# Reshaping an antibody against an RNA polymerase alpha domain

The surface this antibody covers is mostly helical, with a few loop residues alongside. It mixes hydrophobic side chains with an exposed tyrosine and charged groups of both signs. It belongs to an RNA polymerase alpha subunit C-terminal domain-containing protein from Sphingobacteriaceae, and the sequence used may be just one domain.

Target sequence: MPYAEIILNTPITGLEFSEEFKRKAMQLGFHSLTGLLEHQPSELLKFPGFGYRMLTEYISFMEKEKLGKYIMP

Starting antibody, heavy and light variable domains: VH: QVQLVESGGGVVQPGRSLRLSCAASGFTFSDYNMHWVRQAPGKGLEWVAVIWDDGSKKYYTDSVKGRFTISRDNSKNTLYLQMNTLRAEDTAVYYCARLDLLLLIDPTYYKHVWGKGTTVTVSS VL: DIQMTQSPSSLSASVGDRVTITCRASQSIDGLLNWYQQKPGKAPKLLIYAAKKLYSGVPSRFSGSGSGTDFTLTISSLQPEDFATYYCQQFDDTSSTFGGGTKVEIK

Predicted complex (target, then binder):
């Protein structure tokens, strides 16, 4: 530990996301999970290109890594 | 208590317009994306439209694009569906629904809520 | 729009039977699939969300499985109160689609 710190500091391009997710995250300026965590999920859905498919992959990844508690409700 | 109540249904001729309203109470309406779902007599459910909590995004099923407009007034806790150029195929019970996918984050706060529906009949 | 092909359209089964209902998406979806139960004259009730997660208050005999294009709702031991029509629903970025429904009748 801190396992969470390792994952949160790993670039999104180095994490187990789809290539489409990585590409769209980079287009929006999200380089790490900490950038995504600064926003409520409802705010994320308002970014261009960040739709339900992006949100679902993000949430699923965070739950898989046991980091779901860090997502603002 | 959390509640959605639809109104504005009725019998109209093809080509005419109707405006449906959905009054929300018992929850913070401006926190939720809202949907219209319809069901023709004896038929299955059909998703019609969604509007984001702040109105910033709106999406429609193909069969209603250009004819229907979803809108909301968060100061009045009300969702609307403006239905123009009505066709016989639009005949259905119309449900106002809170189907926010943020259920994934907090299943208690983002619980699904359905209205009881309002009936639209389009006939000559 | 993504099309959802739900099968069978109807089935008859006895109390205690295992029932399976399937939905197939016309293209891969990311598990944004819900299952609903609807009884005559009532609004639908959510059973399963995110393909596999049991909604609060839903009996554990209901379960969901699948990913990609093929999804299944299972009722492990059919009860008299499960007589209803069942729908899947997917969410895409710009649309949502219900399956055509499966009417479950108790023999």
């Amino acid at each position: 530990m801190p396992y969470a710190e390792i994952i949160l500091n790993t670039p999104i391009t180095g994490l187990e996301f789809s290539e489409e997710f990585k590409r769209k995250a980079m287009q929006l300026g999200f380089h790490s999970l900490t950038g995504l965590l600064e926003h409520q999920p409802s705010e994320l859905l308002k970014f261009p290109g960040f739709g339900y498919r992006m949100l679902t992959e993000y949430i699923s990844f965070m739950e898989k890594e046991k980091l779901g508690k860090y997502i603002m409700p | 208590q959390v509640q959605l109540v639809e109104s504005g249904g009725g019998v109209v001729q093809p080509g005419r317009s109707l405006r449906l309203s959905c009054a929300a109470s018992g929850f913070t309406f401006s926190d939720y994306n809202m949907h219209w779902v319809r069901q023709a007599p004896g038929k299955g459910l059909e998703w019609v439209a969604v509007i984001w909590d702040d109105g910033s995004k709106k999406y429609y099923t193909d069969s209603v694009k250009g004819r229907f407009t979803i809108s909301r007034d968060n100061s009045k806790n009300t969702l609307y569906l403006q239905m123009n150029t009505l066709r016989a195929e639009d005949t259905a019970v119309y449900y106002c629904a809170r189907l926010d996918l943020l259920l994934l984050i907090d299943p208690t706060y983002y619980k699904h809520v359905w209205g009881k529906g309002t009936t639209v009949t389009v006939s000559s | 729009d993504i099309q959802m092909t739900q099968s069978p359209s109807s089935l008859s089964a006895s109390v205690g039977d295992r029932v399976t209902i399937t939905c197939r998406a016309s293209q891969s979806i990311d598990g944004l699939l819900n299952w609903y139960q609807q009884k005559p004259g009532k609004a639908p009730k959510l059973l399963i969300y995110a393909a596999k997660k049991l909604y609060s208050g839903v009996p554990s005999r209901f379960s969901g499985s699948g990913s990609g294009t093929d999804f299944t709702l299972t009722i492990s031991s059919l009860q008299p109160e499960d007589f209803a029509t069942y729908y899947c629903q997917q969410f895409d970025d710009t649309s949502s689609t219900f399956g055509g429904g499966t009417k479950v009748e108790i023999k």

Every structure and effect described here is computed by a prediction model, not measured. Numbering runs sequentially along each chain instead of following an antibody scheme, and antibody residues are always marked heavy or light.

At the start, the second heavy loop (CDR-H2) meets target Leu45 and Lys46, while the third (CDR-H3) lies across target Pro41, Ile59 and Ile71. The light chain gathers around target Arg53, and both chains touch target Tyr52. Each mutant is built on the best design so far, called the reference, and compared with it.

## Light Asp30→Trp

Light Asp30, in CDR-L1, forms a salt bridge with target Arg53. We swap it for tryptophan. The predicted verdict: a loss.

The mutant has no reliable docked structure, so new contacts can't be read. Losing the charge pair may matter, or the large ring may simply fit badly.

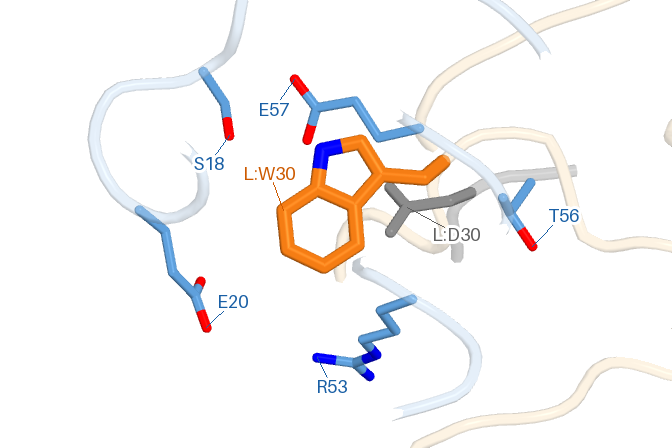
Light Asp30→Trp near target Arg53, Thr56 and Glu57, with the old side chain gray, the new one orange and target residues blue. Only one of the repeated predictions is pictured each time, with dashes for its possible hydrogen bonds; the text follows the consensus of the predictions, so the two can differ.

## Heavy Tyr110→Ser

Heavy Tyr110, in CDR-H3, has no consistent contact with the target. With serine there, predicted affinity decreases.

The complex is too uncertain to inspect, and no direct contact explains the drop. Perhaps the ring supports the loop's shape.

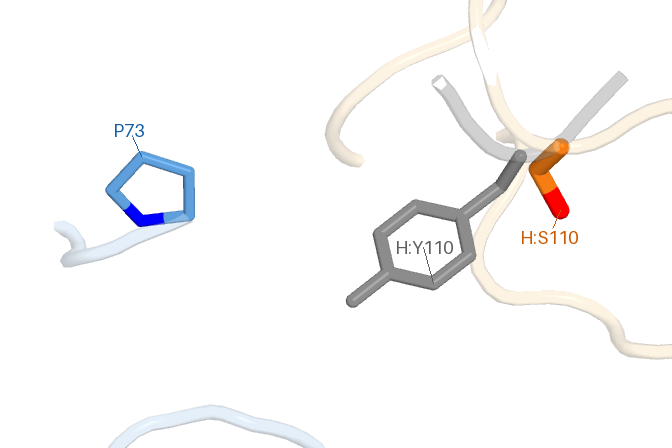
Heavy Tyr110→Ser, shown with target Pro73.

## Heavy Asp53→Leu and light Asp92→Leu

Heavy Asp53 forms a salt bridge with target Lys46, while light Asp92, in CDR-L3, only grazes target Tyr52 and Arg53. With both turned to leucine, modelled binding strength shrinks sharply.

No trustworthy arrangement emerges. Removing acids that face basic residues is a plausible cause, but the two changes can't be separated.

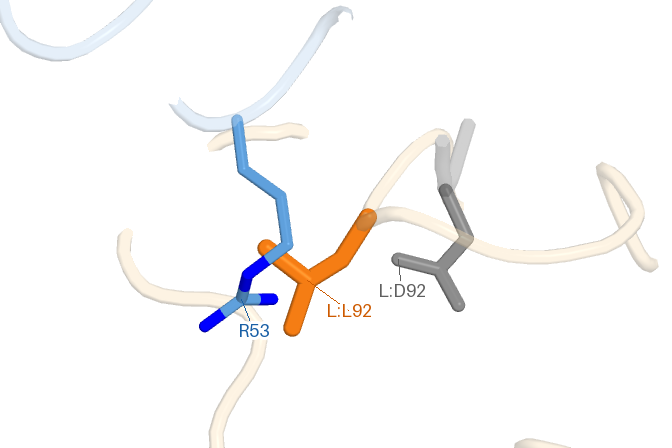
Light Asp92→Leu beside target Arg53, with the mutant overlaid on the earlier design's pose.

## Heavy Lys57→Glu

Heavy Lys57 hydrogen-bonds to the backbone of target Leu45 and rests against target Lys46. Think of glutamate here as a major downgrade to predicted binding.

The model can't place this mutant with confidence. An acid near a target lysine sounds attractive, but lysine can donate a hydrogen bond to a backbone carbonyl and glutamate cannot. That bond probably matters more than the nearby charge.

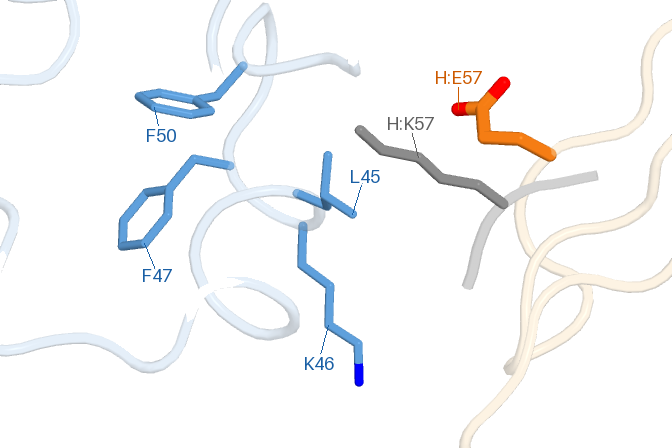
Heavy Lys57→Glu near target Leu45, Lys46 and Phe47.

## Heavy Trp52→Tyr and light Asp30→Pro

Heavy Trp52 touches target Leu45, Lys46 and Tyr52 and hydrogen-bonds to the Leu45 backbone. Light Asp30 pairs with target Arg53. With tyrosine and proline in their places, predicted recognition of the target improves, and this mutant becomes the reference.

Heavy Tyr52 keeps only the packing on target Leu45, and light Phe91 loses its packing on target Tyr52. Light Pro30 trades the salt bridge for close contact with target Arg53 and Thr56. Its compact ring may fit well and steady the loop, though either change could be behind the gain.

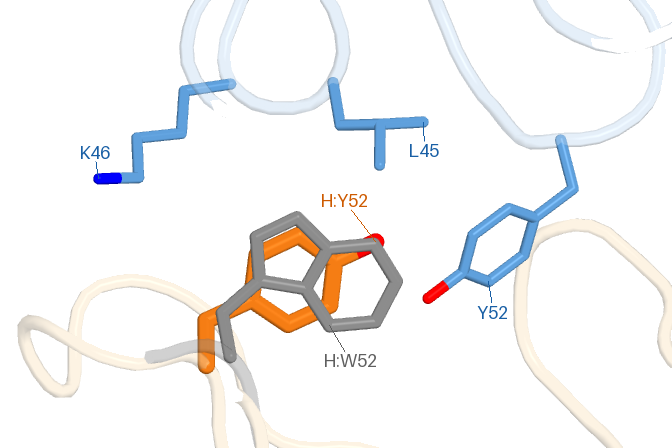
Heavy Trp52→Tyr beside target Leu45, Lys46 and Tyr52.

## Heavy Ile105→Tyr

Heavy Ile105, in CDR-H3, sits against target Pro41, Ile59, Ile71 and Pro73. Set against the reference, the tyrosine mutant is predicted to be an inferior binder.

The tyrosine keeps all those partners and adds target Met72, including a hydrogen bond to its backbone. The contacts therefore don't explain the loss. This hydrophobic patch may prefer a smaller, aliphatic side chain.

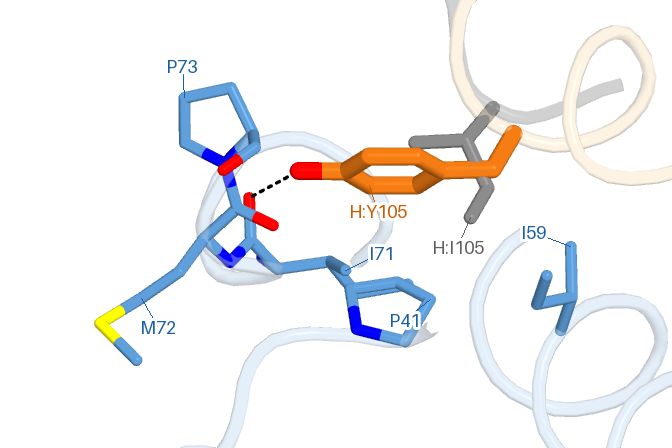
Heavy Ile105→Tyr among target Pro41, Ile59, Ile71, Met72 and Pro73.

## Heavy Asp53→Leu and light Asp92→Asn

In the current reference, both aspartates form salt bridges: heavy Asp53 with target Lys46, and light Asp92 with target Arg53. They become leucine and asparagine, respectively. The computed verdict: a large loss.

There is no dependable complex to examine. Asparagine preserves aspartate's shape but not its charge, and it doesn't rescue the pairing with heavy Leu53. Either missing charge could be responsible.

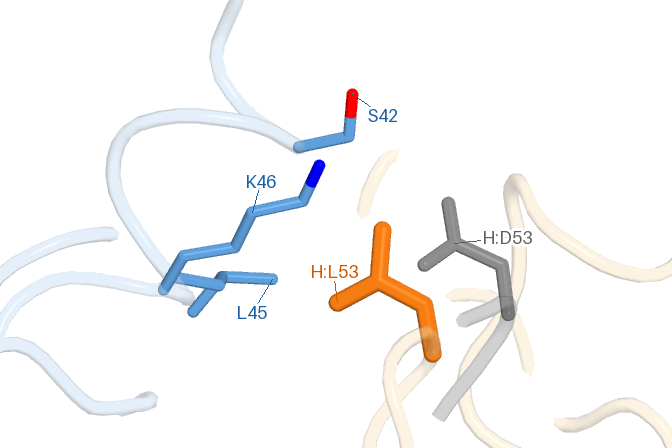
Heavy Asp53→Leu near target Ser42, Leu45 and Lys46.

## Light Ile29→Gln and light Pro30→Gln

Light Ile29 just brushes target Arg53, while light Pro30 lies against target Arg53 and Thr56. With glutamine at both positions, expected affinity goes down.

Light Gln29 stays marginal and light Gln30 shifts to target Glu57, while light Phe91 regains target Tyr52. Flexible polar side chains may hold CDR-L1 less firmly against the helix.

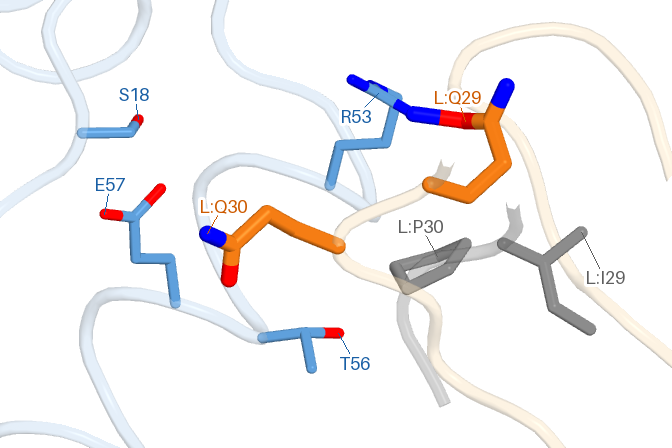
Light Ile29→Gln and Pro30→Gln near target Arg53, Thr56 and Glu57.

## Heavy Lys57→Asp and heavy Leu101→Tyr

Heavy Lys57 touches target Lys46 and bonds to the target Leu45 backbone, and heavy Leu101, in CDR-H3, leans on target Tyr52. With aspartate and tyrosine, respectively, predicted binding strength falls steeply.

The docking is unresolved. Like glutamate earlier, aspartate can't donate the backbone hydrogen bond. That could suffice, leaving the tyrosine's effect unknown.

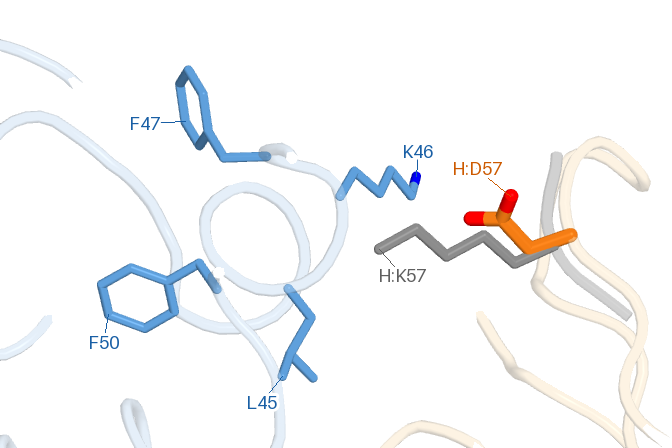
Heavy Lys57→Asp near target Leu45 and Lys46, with the mutant overlaid on the earlier design's pose.

## Heavy Asp53→Glu and light Pro30→Thr

Heavy Asp53 pairs with target Lys46, and light Pro30 contacts target Arg53 and Thr56. Think of glutamate and threonine in their places as a severe downgrade to modelled binding.

Again the model settles on no convincing arrangement. Keeping the negative charge isn't enough in this combination. The longer acid may misalign the salt bridge, or losing proline may loosen the light loop.

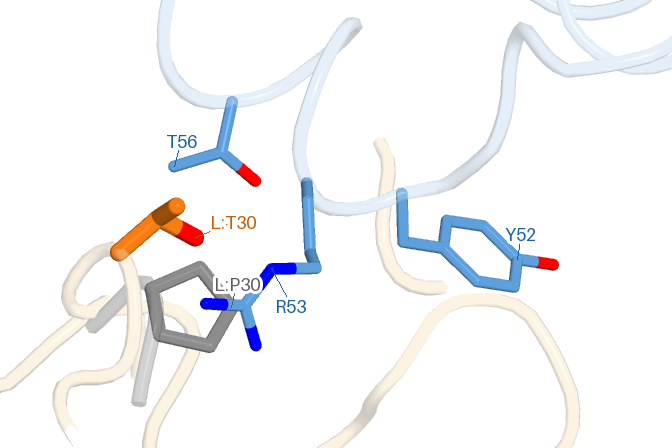
Light Pro30→Thr beside target Tyr52, Arg53 and Thr56.

## Heavy Leu101→Pro

Heavy Leu101 rests on target Tyr52. With proline as the only change, computed recognition is better than in the reference, and the proline is carried forward.

Heavy Pro101 still contacts target Tyr52, and heavy Tyr52 now also reaches target Lys46. Proline rings often sit well against aromatic rings, and the restricted backbone may help hold CDR-H3 in a suitable shape.

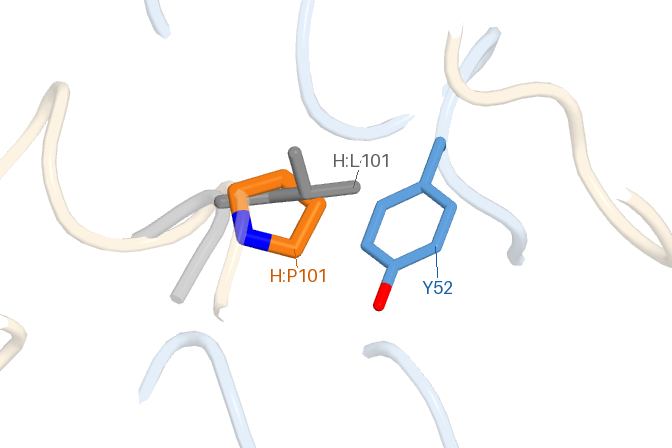
Heavy Leu101→Pro beside target Tyr52.

## Heavy Pro101→Trp and light Lys53→Arg

Heavy Pro101 touches target Tyr52, and light Lys53, in CDR-L2, forms a salt bridge with target Glu63. Compared with the reference, the mutant carrying tryptophan and arginine there is predicted to be far inferior.

Both new residues keep their predecessors' partners, so the contacts offer no explanation. Losing proline's constraint is a reasonable suspect, but the arginine isn't tested alone.

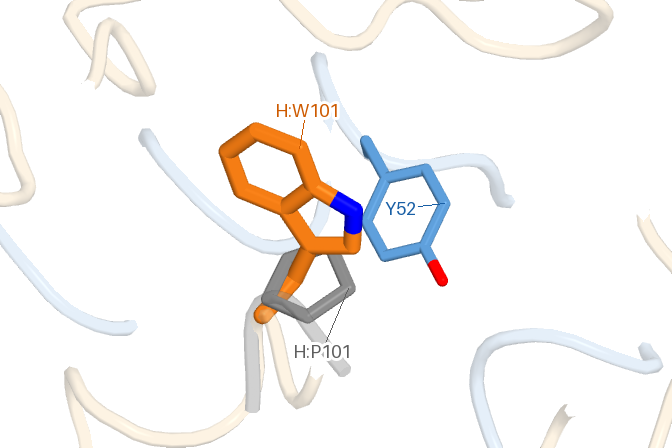
Heavy Pro101→Trp beside target Tyr52.

## Heavy Ile105→Thr and light Leu32→Pro

Heavy Ile105 now covers target Pro41 and Ile59, while light Leu32 covers target Tyr52 and Thr56. They become threonine and proline, respectively. The modelled verdict: a heavy loss.

Heavy Thr105 leaves the hydrophobic patch for target Glu63, and light Pro32 hardly reaches the leucine's old partners. Heavy Leu102 trades target Ser42 for Leu55, light Ser28 loses its backbone hydrogen bond to target Arg53, and light Pro30 loses target Thr56. Shrinking both hydrophobic side chains seems to unseat the wider interface.

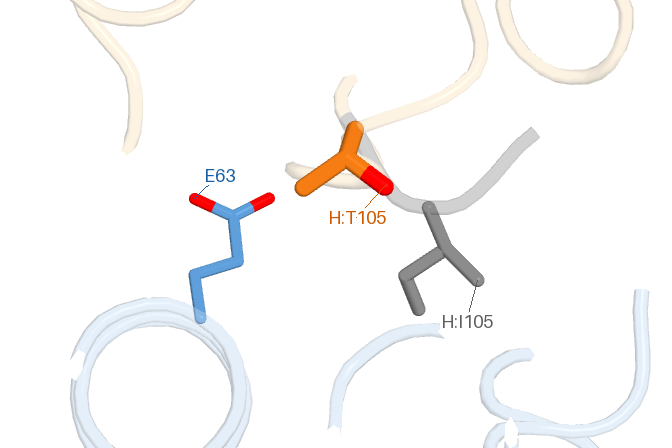
Heavy Ile105→Thr near target Glu63, with the old binder overlaid on the new pose.

## Heavy Leu104→Ala

Heavy Leu104 lies against target Ile59. When it is trimmed to alanine, predicted affinity is roughly maintained, and the reference stays as it is.

The alanine makes no lasting target contact, but heavy Ile105 picks up target Ile71. The leucine's contact appears dispensable, perhaps because its neighbour compensates.

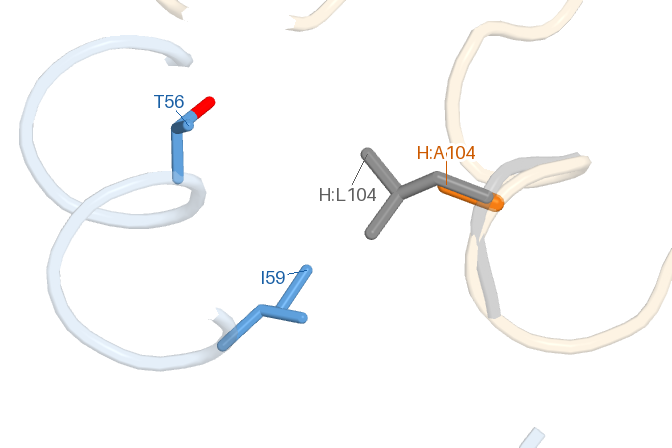
Heavy Leu104→Ala near target Thr56 and Ile59.

## Heavy Pro101→Leu and light Phe91→Leu

Heavy Pro101 sits on target Tyr52, which light Phe91 only skims. With leucine at both positions, computed binding strength drops greatly.

Both leucines contact target Tyr52. Heavy Ile105 gains target Ile71, and heavy Leu102 loses target Ser42. Reversing the helpful proline change probably explains part of the loss, and removing the phenylalanine may add to it.

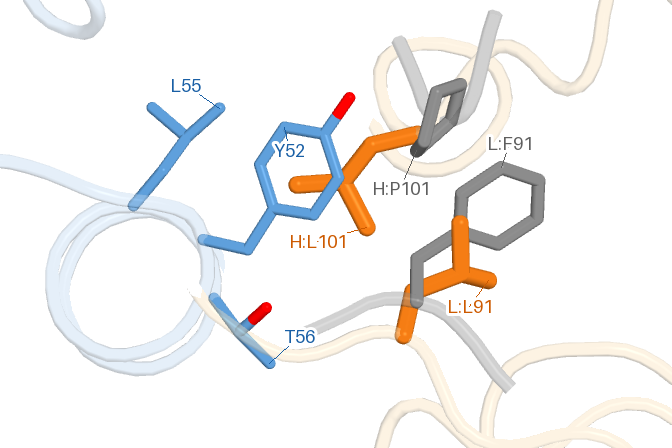
Heavy Pro101→Leu and light Phe91→Leu near target Tyr52, Leu55 and Thr56.

## Heavy Leu104→Val and heavy Ile105→Leu

Heavy Leu104 touches target Ile59, and heavy Ile105 touches target Pro41 and Ile59. Think of valine and leucine in their places as an upgrade to predicted binding. This mutant is the new reference.

Heavy Val104 nearly lets go of target Ile59, while heavy Leu105 spans target Pro41, Ile59 and Ile71. A smaller neighbour may let the leucine settle into the patch, although neither change is isolated. The salt bridge between light Lys53 and target Glu63 disappears, suggesting that it isn't essential.

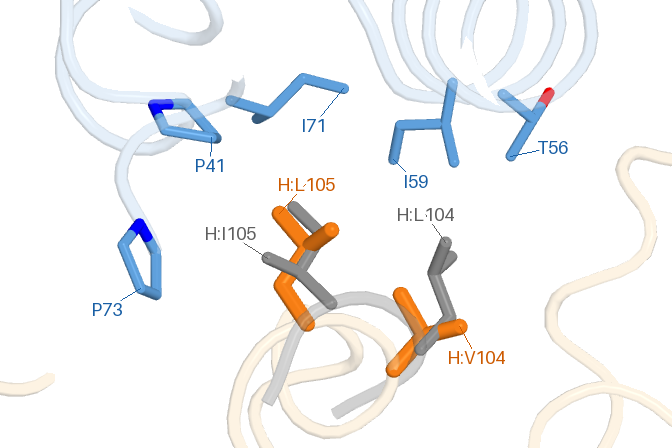
Heavy Leu104→Val and Ile105→Leu near target Pro41, Ile59 and Ile71.

## Light Pro30→Asp and light Thr94→Glu

Light Pro30 now nestles against target Tyr52, Arg53 and Thr56, while light Thr94 has no stable target contact. With aspartate and glutamate, respectively, predicted recognition is much poorer than in the reference.

Light Asp30 restores the original salt bridge with target Arg53, and light Glu94 finds no steady partner. The bridge may be a poor substitute for proline's fit, or the added acids may repel light Asp92 and Asp93.

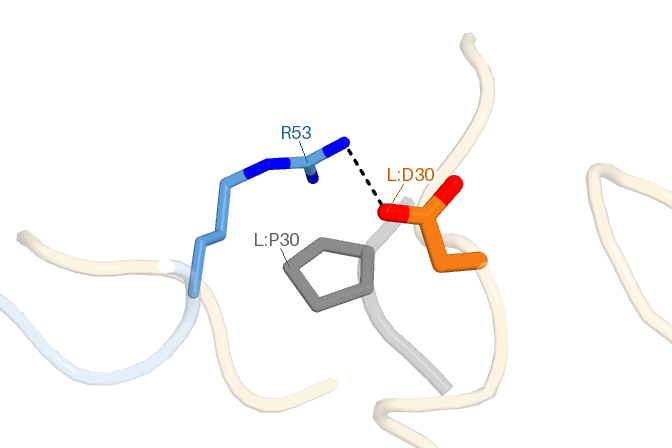
Light Pro30→Asp beside target Arg53, with the old binder overlaid on the new pose.

## Light Asp93→Glu

Light Asp93 rests against target Gly51 and Arg53 and hydrogen-bonds to the backbone of target Tyr52 and Arg53. Set beside the reference, the glutamate mutant comes out inferior in modelled binding.

Light Glu93 touches and hydrogen-bonds to target Gly51 alone. Light Asp92 loses its salt bridge with target Arg53, and heavy Leu102 loses target Leu45, although heavy Tyr110 gains target Pro73. Aspartate seems to be the right length to cap the exposed backbone NH groups at the start of this helix, and glutamate probably overshoots.

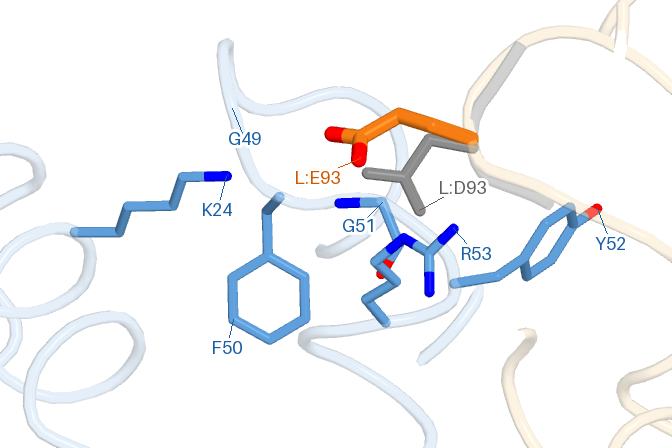
Light Asp93→Glu near target Gly51, Tyr52 and Arg53.

## The final design

The best design combines heavy Trp52→Tyr, Leu101→Pro, Leu104→Val and Ile105→Leu with light Asp30→Pro. It is predicted to bind far better than the starting antibody, and its interface is modelled with confidence.

Final sequences: VH: QVQLVESGGGVVQPGRSLRLSCAASGFTFSDYNMHWVRQAPGKGLEWVAVIYDDGSKKYYTDSVKGRFTISRDNSKNTLYLQMNTLRAEDTAVYYCARLDPLLVLDPTYYKHVWGKGTTVTVSS VL: DIQMTQSPSSLSASVGDRVTITCRASQSIPGLLNWYQQKPGKAPKLLIYAAKKLYSGVPSRFSGSGSGTDFTLTISSLQPEDFATYYCQQFDDTSSTFGGGTKVEIK

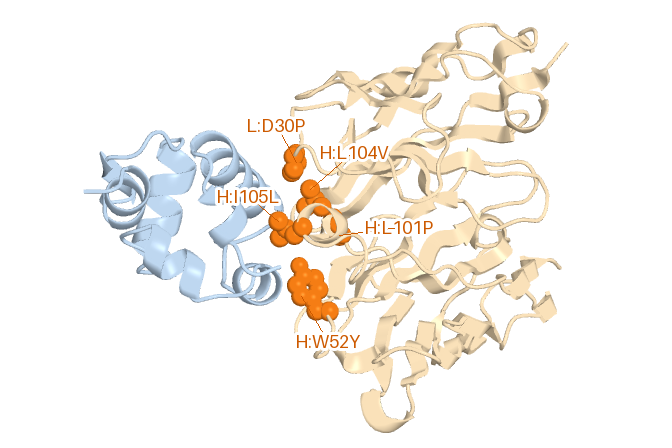
The whole final complex, with the target pale blue, the antibody pale orange and side chains that differ from the start as orange spheres.

## What this target wants

Around target Leu45 and Lys46, the predictions favor a hydrogen-bond donor at heavy 57, supplied by lysine, and aspartates at heavy 53 and 54, with tyrosine alongside at heavy 52. Around target Arg53, they favor aspartate at light 92 and especially at light 93, where the short side chain meets the backbone. Heavy Asp54 is never varied, and heavy Asp53 and light Asp92 change only in pairs, so their individual roles are less certain.

Near target Tyr52 and Thr56, the predictions favor compact nonpolar residues: proline at heavy 101 and light 30, and leucine at light 32. The evidence is clearest for heavy Pro101, which helps on its own. The patch of target Pro41, Ile59 and Ile71 suits a medium aliphatic residue at heavy 105, with heavy Leu102 covering the adjoining surface and heavy 104 free to be small.

The predictions argue against acids at heavy 57, tryptophan at light 30, tyrosine at heavy 105, a longer acid at light 93 and trimming heavy Tyr110 to serine. On this surface, a new contact or salt bridge is no guarantee of a predicted gain, and fit and loop shape appear to count for more.